# Reading a minibinder interface on a Uma2 family endonuclease

The target is a Uma2 family endonuclease from Cyanophyceae, possibly a single domain of it: MTQAKTKPITFDEYLAHDDGTDKCYELINGELIEVPPETEENAYRAFSLLMALSKFIDIRRLKVQKLEVEVPALPGMPSNRQPDLTVLDEGHIEEMAAINQMAIRFSMNPPLMVVEVVSPYGGRSDANYRRDYEDKRQQYQQLGIPEYWIIDPTAQQVTVLVLVDGQYQSSVFKETQMIVSTTFPELEVIAKDVLLV

The starting design is a minibinder of 78 residues: MRSRLRALRFSDEFVAEVAIGLLRTAIDFRRRGGGGSRNSRRNLRKLFRMARRLLADEPEYAPELAEIERLFDEVMRQ

Modelled complex:
């Protein structure tokens, strides 16, 4: 049993929580659960994609600083996520400023697009695989995020999930294949360039 | 890292401008009291380290990076 409080922590309390450390946390059933920090290589992959997208959208709407996204609290899953890259809706910057939180809340539109870079894994039963391909996929789909990218350095592929009638439809891109984005139809990047470190 | 960004057809100047812009934006948000959580502090520290590495071999940006370092230290002191 951890020394976490028995009283559930609200999302507002989570966002205000500061223990003075560099530890990363998620909120599961009202408890703070420490999670591993993102790798520097994966941060560079997210930044590289931000650079490519910045040609098509105001850079202030591109967040690689891992803002908080409130998500459906499904069984055994966190009620928050911190995507490696988030593409904000036009109104999000003002909405976040108004509540003084780096967070997209349920009262707001979902982000236009989120990107996750998968941590190394040993197989499809690995938690690192299931987190992005199953848990986050389900949560982001329910939240209504129009486009979700899974950048997978282990499998050397990029999966683009587009929301169609409430369900994600996937396309997989590898090597020199040009990635197709509905959010950014003029984007011209190939899969291997998104996977480079 | 800059070699990989050049392979994606980004100039050194464009990379530097984006990195500086991201960092200034994040510092401004924290200065206004936004994102007081540990995740925000950790993420700002990571962004700062990335920007320093991108600008390490760009002497023309050294004065601006020095200014940004002072601002970063200020907001991280709480």
């Amino acid at each position: 049993m951890t020394q976490a409080k028995t009283k559930p922590i609200t999302f507002d309390e989570y966002l205000a929580h500061d223990d003075g450390t560099d530890k990363c946390y998620e909120l599961i059933n009202g408890e703070l659960i420490e999670v591993p920090p993102e790798t520097e290589e994966n941060a560079y992959r997210a930044f590289s994609l931000l650079m490519a997208l910045s040609k098509f959208i105001d850079i202030r709407r591109l967040k690689v600083q891992k803002l908080e996204v409130e998500v459906p609290a499904l069984p055994g899953m966190p009620s928050n996520r911190q995507p490696d890259l988030t593409v904000l809706d036009e109104g999000h910057i003002e909405e976040m400023a108004a509540i003084n939180q780096m967070a997209i809340r349920f009262s707001m539109n979902p982000p236009l697009m989120v990107v996750e870079v998968v941590s190394p894994y040993g197989g499809r039963s690995d938690a690192n695989y299931r987190r992005d391909y199953e848990d986050k996929r389900q949560q982001y789909q329910q939240l209504g995020i129009p486009e979700y990218w899974i950048i997978d350095p282990t499998a050397q592929q990029v999966t683009v999930l587009v929301l169609v009638d409430g369900q994600y439809q996937s396309s997989v891109f590898k090597e020199t294949q040009m990635i197709v984005s509905t959010t950014f139809p003029e984007l011209e990047v190939i899969a291997k360039d998104v996977l480079l470190v | 890292m800059r070699s990989r960004l050049r392979a994606l057809r980004f100039s050194d100047e464009f990379v530097a401008e984006v990195a500086i812009g991201l960092l200034r934006t994040a510092i401004d948000f924290r200065r206004r009291g936004g994102g007081g959580s540990r995740n925000s502090r950790r993420n700002l520290r990571k962004l700062f380290r990335m920007a320093r590495r991108l600008l390490a071999d760009e002497p023309e940006y050294a004065p601006e990076l020095a200014e940004i370092e002072r601002l970063f230290d200020e907001v991280m002191r709480q």

The site includes a largely hydrophobic target helix bearing Y44, F47 and M51, which meets side chains from all three binder helices. The binder's third helix also reaches polar target loops around H17 to C24 and Q65 to E68, and the end of its second helix lies by target N100 to M102.

All structures and the direction of every change in binding are computed predictions, unconfirmed by measurement. Each mutant is made from the best design so far, and its changes are carried forward only if it comes out ahead.

## 1. A7F

What happens when a small alanine in the first helix becomes phenylalanine?

Result: The mutant comes out about level in the prediction. A7 has no steady contact, whereas F7 lies against target F47, S48 and M51. Elsewhere, binder N43 loses its hydrogen bond to the backbone of target K66. Added hydrophobic contact does not automatically improve a design.

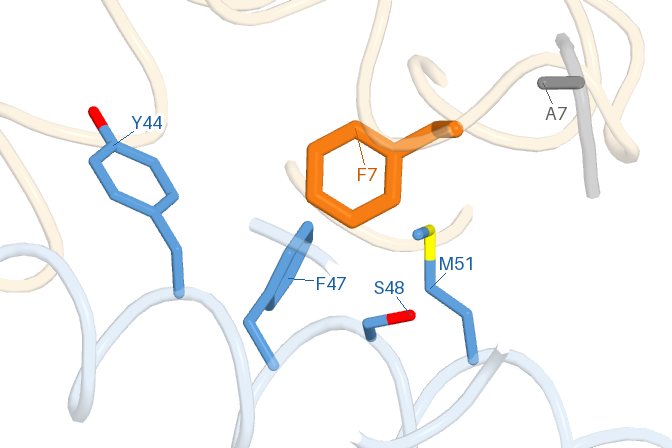
A7F near target Y44, F47, S48 and M51, with the old binder laid onto the new pose, the old side chain gray, the new one orange and target residues blue. Each close-up shows one of several predicted models, with close polar atoms joined by dashes; the discussion ignores those that don't recur across predictions.

## 2. L54A

How does shortening this leucine in the third helix affect the design?

Result: It comes out behind in the prediction. L54 rests against target F47, and with alanine the binder cannot be placed reliably. A single methyl group is probably too short to cover the aromatic ring.

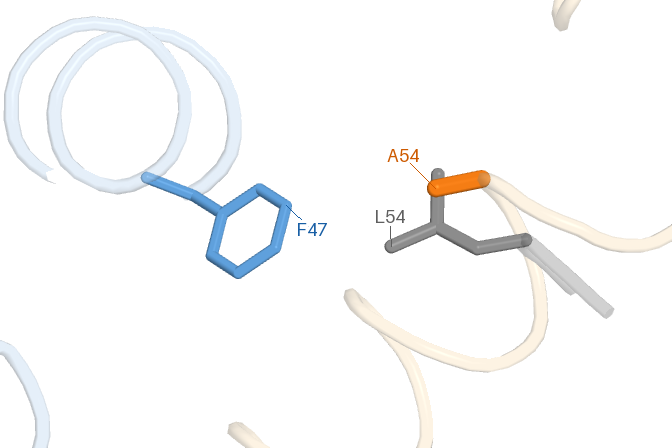
L54A beside target F47.

## 3. M1P/F10A

What follows from proline at the first position and alanine in the loop after the first helix?

Result: The prediction puts the pair behind. Binder M1 originally touches target Y44, and F10 covers target M51, A52 and K55. The mutant has no dependable modelled arrangement. Both changes plausibly cost hydrophobic contact, but their effects cannot be separated.

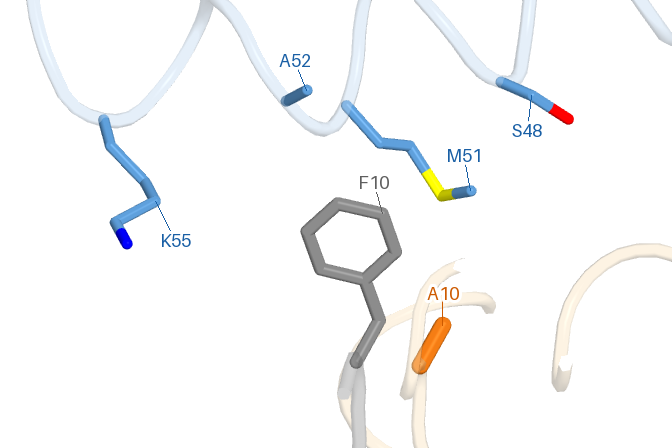
F10A with target S48, M51, A52 and K55.

## 4. F10D

What if the same loop phenylalanine alone becomes aspartate?

Result: This mutant falls far behind in the prediction, and its position on the target is uncertain. The ring that covered target M51 and A52 gives way to a short, charged group, which is likely costly to bury against a nonpolar surface.

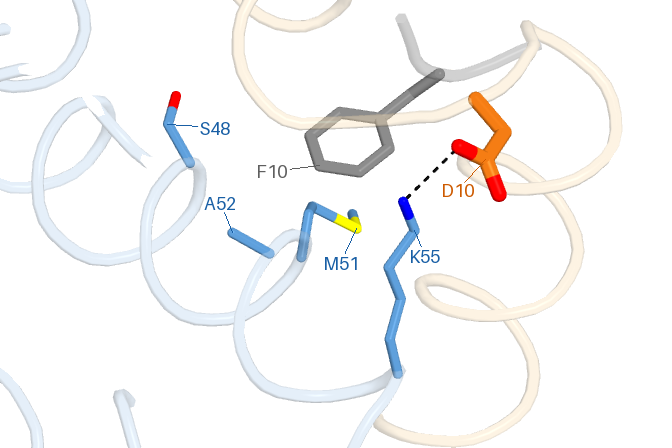
F10D with target S48, M51, A52 and K55.

## 5. M50A

How does alanine compare with methionine at this position in the third helix?

Result: Alanine comes out behind in the prediction. M50 lies against target Y44 and F47, where its long, flexible side chain can adapt to the rings. Losing that fit is the likely cause, though there is no trustworthy model of the mutant complex.

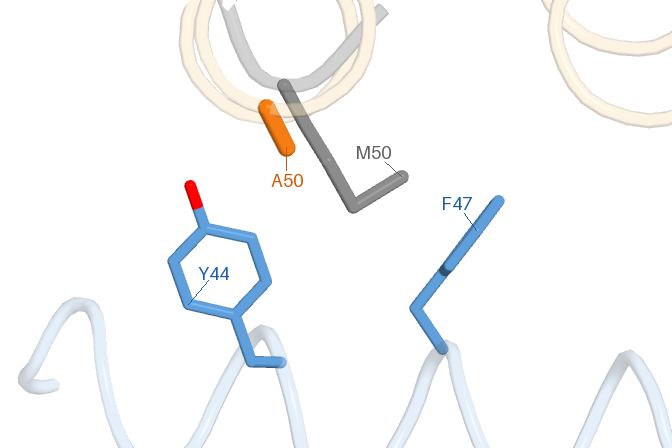
M50A beside target Y44 and F47.

## 6. R42H

What does exchanging arginine for histidine early in the third helix do?

Result: The prediction is essentially a tie. R42 touches target D22 and C24, while histidine reaches only C24. Binder R38 also loses its salt bridge to target D19 and its contact with K23, which suggests that these interactions contribute little here.

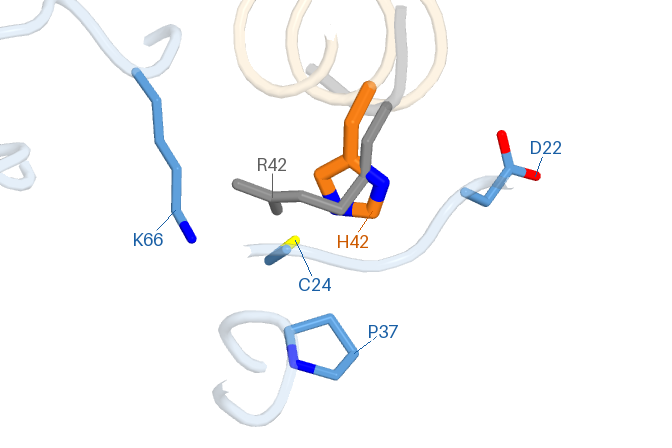
R42H among target D22, C24, P37 and K66.

## 7. L22S/N39Y

How does the design respond to serine in the second helix together with tyrosine in the third?

Result: It lands far behind in the prediction. Binder L22 originally sits against target F47, L50 and I59, while binder N39 hydrogen bonds to target Y14 and E68. Serine may leave a hydrophobic patch uncovered, and tyrosine may crowd a polar site. With both changed and no reliable placement, neither can take the blame alone.

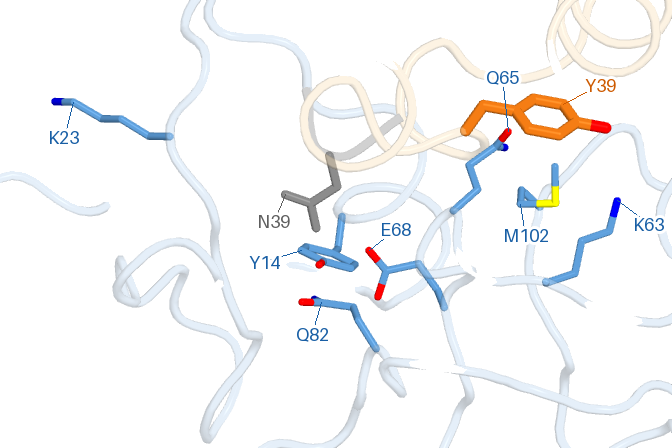
N39Y laid onto the earlier design's pose, near target Y14, Q65 and E68.

## 8. F10L

What happens with leucine in place of the loop phenylalanine?

Result: The two come out about even in the prediction. Leucine keeps the contacts with target M51, A52 and K55, amid some shifts elsewhere. Set beside F10D, this suggests that the position needs hydrophobic bulk but can do without an aromatic ring.

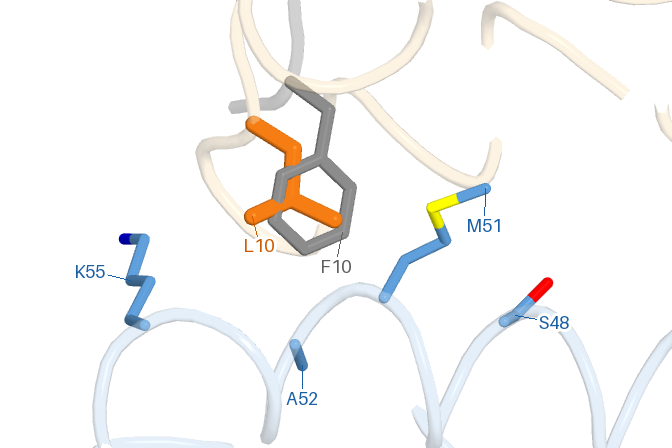
F10L with target S48, M51, A52 and K55.

## 9. L8K

What is the effect of replacing a leucine in the first helix with positively charged lysine?

Result: Neither design pulls ahead in the prediction. L8 touches target D193, but lysine forms no salt bridge or other lasting contact. Binder R9 instead meets target D193 and hydrogen bonds to target S48, perhaps offsetting contacts lost here and at binder R38 and N43.

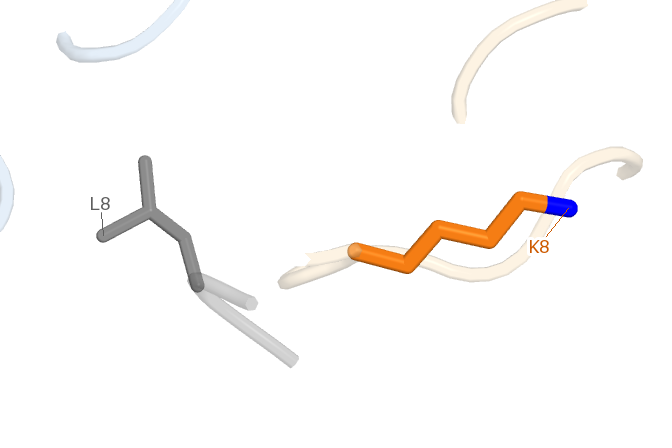
L8K with the old binder laid onto the new pose and no target residue close enough to draw.

## 10. R38Q/R42M

What if two arginines in the third helix become glutamine and methionine?

Result: The pair comes out ahead in the prediction and becomes the best design so far. Binder R38 had a salt bridge to target D19 and hydrogen bonds to H17. Q38 keeps the backbone bond to target H17 and hydrogen bonds to the backbone of D19, T21 and K23, as well as the side chains of D19 and T21. Binder M42 touches target D22 and C24, as arginine did.

Glutamine's amide both donates and accepts hydrogen bonds, which plausibly suits this loop, although this mutant alone cannot divide the credit.

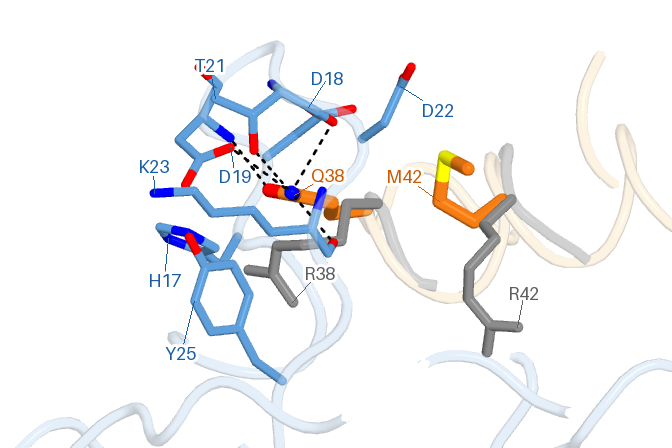
R38Q/R42M with target H17, D18, D19, T21, D22, K23 and Y25.

## 11. V18A

How does trimming a valine in the second helix play out?

Result: The mutant stays roughly level in the prediction. Alanine still touches target F47 and M51 but no longer reaches I59, and binder L22 loses contact with target L50. The remaining hydrophobic contact appears sufficient.

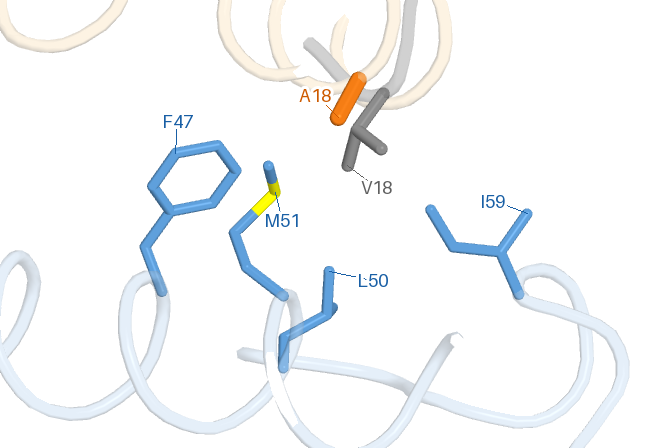
V18A near target F47, L50, M51 and I59.

## 12. V18F/A26R

What comes of enlarging two side chains in the second helix?

Result: In the prediction, this combination comes out behind. Binder F18 keeps valine's contacts and adds target L50 and S54. Binder A26 only grazed target Q65, whereas R26 lies against it and hydrogen bonds to the backbone of target L62, but also brings positive charge close to target K63. Repulsion there or crowding by the new ring could outweigh the added contacts, and the two cannot be told apart.

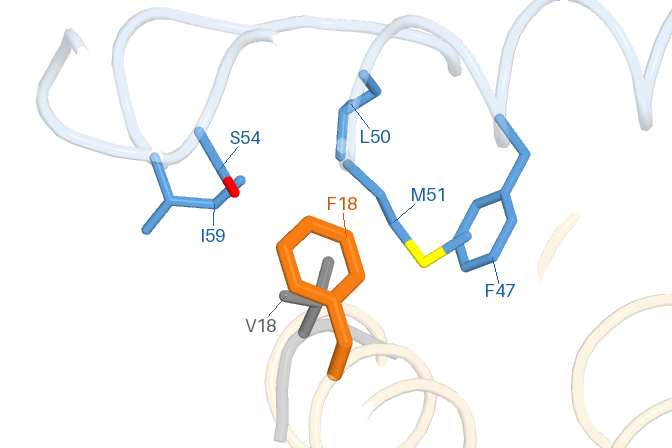
V18F among target F47, L50, M51, S54 and I59.

## 13. L8F

How does an aromatic ring fare at position 8 of the first helix?

Result: It finishes about even in the prediction. Leucine touches target D193, and phenylalanine extends this to S48, A52, V189 and V194. Since lysine also made little difference, this position seems to contribute little despite its reach.

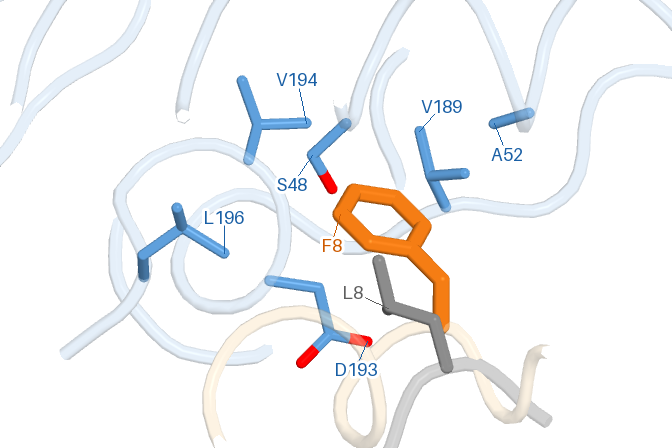
L8F with target S48, A52, V189, D193, V194 and L196.

## 14. N43A

What happens when an asparagine in the third helix is cut back to alanine?

Result: The mutant comes out ahead in the prediction, so N43A is carried forward. Alanine stays against target Q65 and K66 while giving up the hydrogen bond to the K66 backbone. Elsewhere, binder L8 gains contact with target S48, and binder F14 with target K55. The local contacts do not explain the gain, but alanine favors helices and may spare the cost of burying an amide.

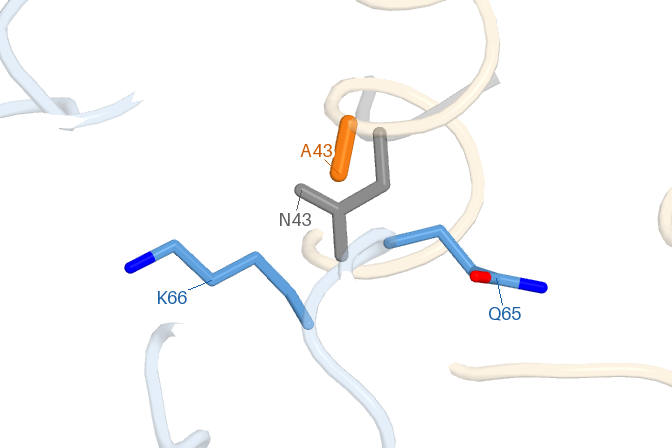
N43A beside target Q65 and K66.

## 15. S40V

What does valine do in place of a serine one turn earlier?

Result: It drops the design far behind in the prediction. S40 only brushes target Q65 and K66, while valine lies against K66, L67 and E68. Binder F14 and T25 lose contact with target K55 and R60, respectively, although other contacts appear. A branched, nonpolar side chain may fit poorly against this loop and shift the binder.

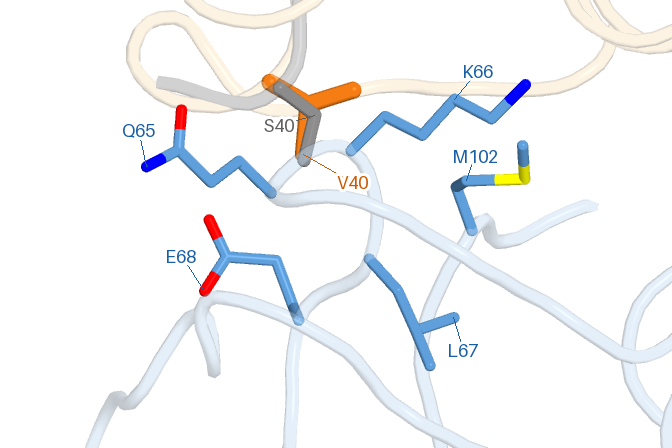
S40V near target Q65, K66, L67, E68 and M102.

## 16. Q38R

What if position 38 returns to arginine while M42 and A43 remain?

Result: Arginine comes out behind in the prediction, and Q38 stays. R38 forms salt bridges with target D18 and D19 and keeps hydrogen bonds to T21 and K23, but lacks glutamine's bond to the D19 backbone. This single change isolates a preference for glutamine, suggesting that fit to the loop matters more than opposite charge.

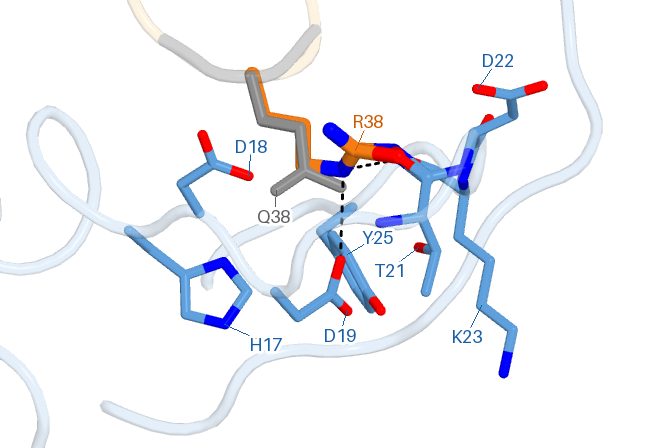
Q38R with target D18, D19, T21, D22, K23 and Y25.

## 17. T25S

How does removing a methyl group from this threonine in the second helix affect things?

Result: The prediction leaves the designs about level. Both residues touch target R60, so the methyl group appears dispensable. T25 is retained.

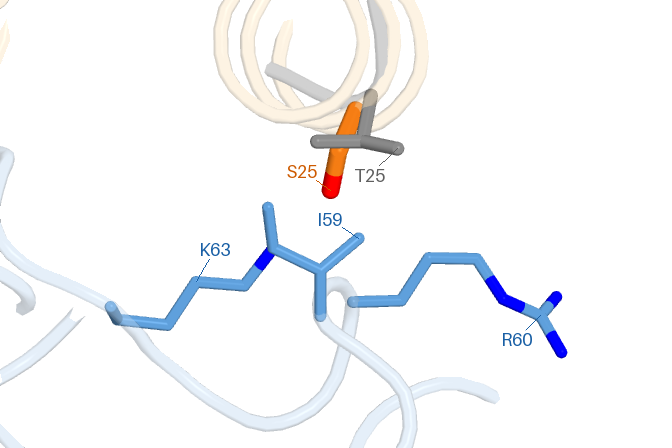
T25S near target I59, R60 and K63.

## 18. G33S

What happens when the glycine ending the second helix becomes serine?

Result: Serine comes out ahead in the prediction and is kept. G33 makes only glancing contact with target N100 and Q101. S33 forms a hydrogen bond between its backbone and that of target Q101, and rests against target M102. Being less flexible than glycine, serine may hold the backbone in a suitable shape for this pairing.

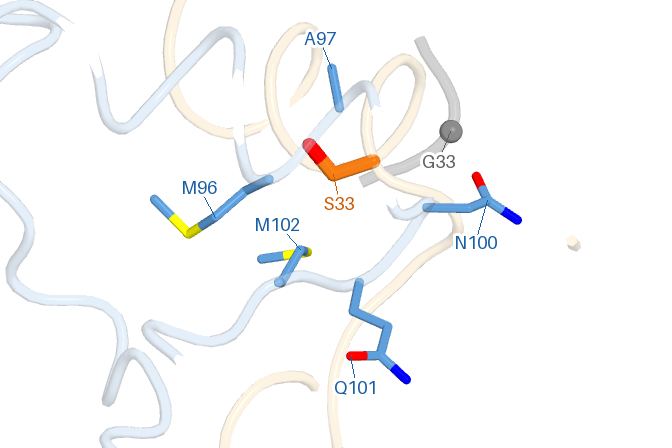
G33S with target M96, A97, N100, Q101 and M102.

## The resulting design and what this target wants

The best design overall carries G33S/R38Q/R42M/N43A and comes out far ahead of the start in the prediction, with a confidently modelled interface: MRSRLRALRFSDEFVAEVAIGLLRTAIDFRRRSGGGSQNSRMALRKLFRMARRLLADEPEYAPELAEIERLFDEVMRQ

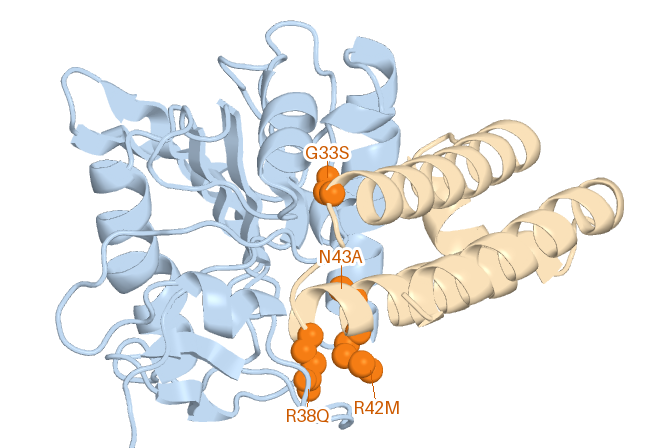
The whole final complex, with the target pale blue, the binder pale orange and side chains that differ from the start as orange spheres.

The predictions favor substantial hydrophobic side chains against the target's Y44, F47 and M51 surface: phenylalanine or leucine at binder position 10, methionine at 50 and leucine at 54. Binder L22 probably belongs with them, although it was changed only alongside N39. Binder positions 7, 8 and 25 are more forgiving, and 18 tolerates alanine.

At the polar loops, the predictions favor a close fit to the target's backbone. That means glutamine at binder position 38 for target D19 to K23, alanine at 43 beside target Q65 and K66, and serine at 33 beside target Q101. Serine is preferred to valine at binder position 40, while 42 does not appear to need a positive charge.

The predictions argue against aspartate at binder position 10, valine at 40, alanine at 50 or 54, and the combinations M1P/F10A, L22S/N39Y and V18F/A26R. Extra contacts or salt bridges alone are a poor guide to predicted binding on this target.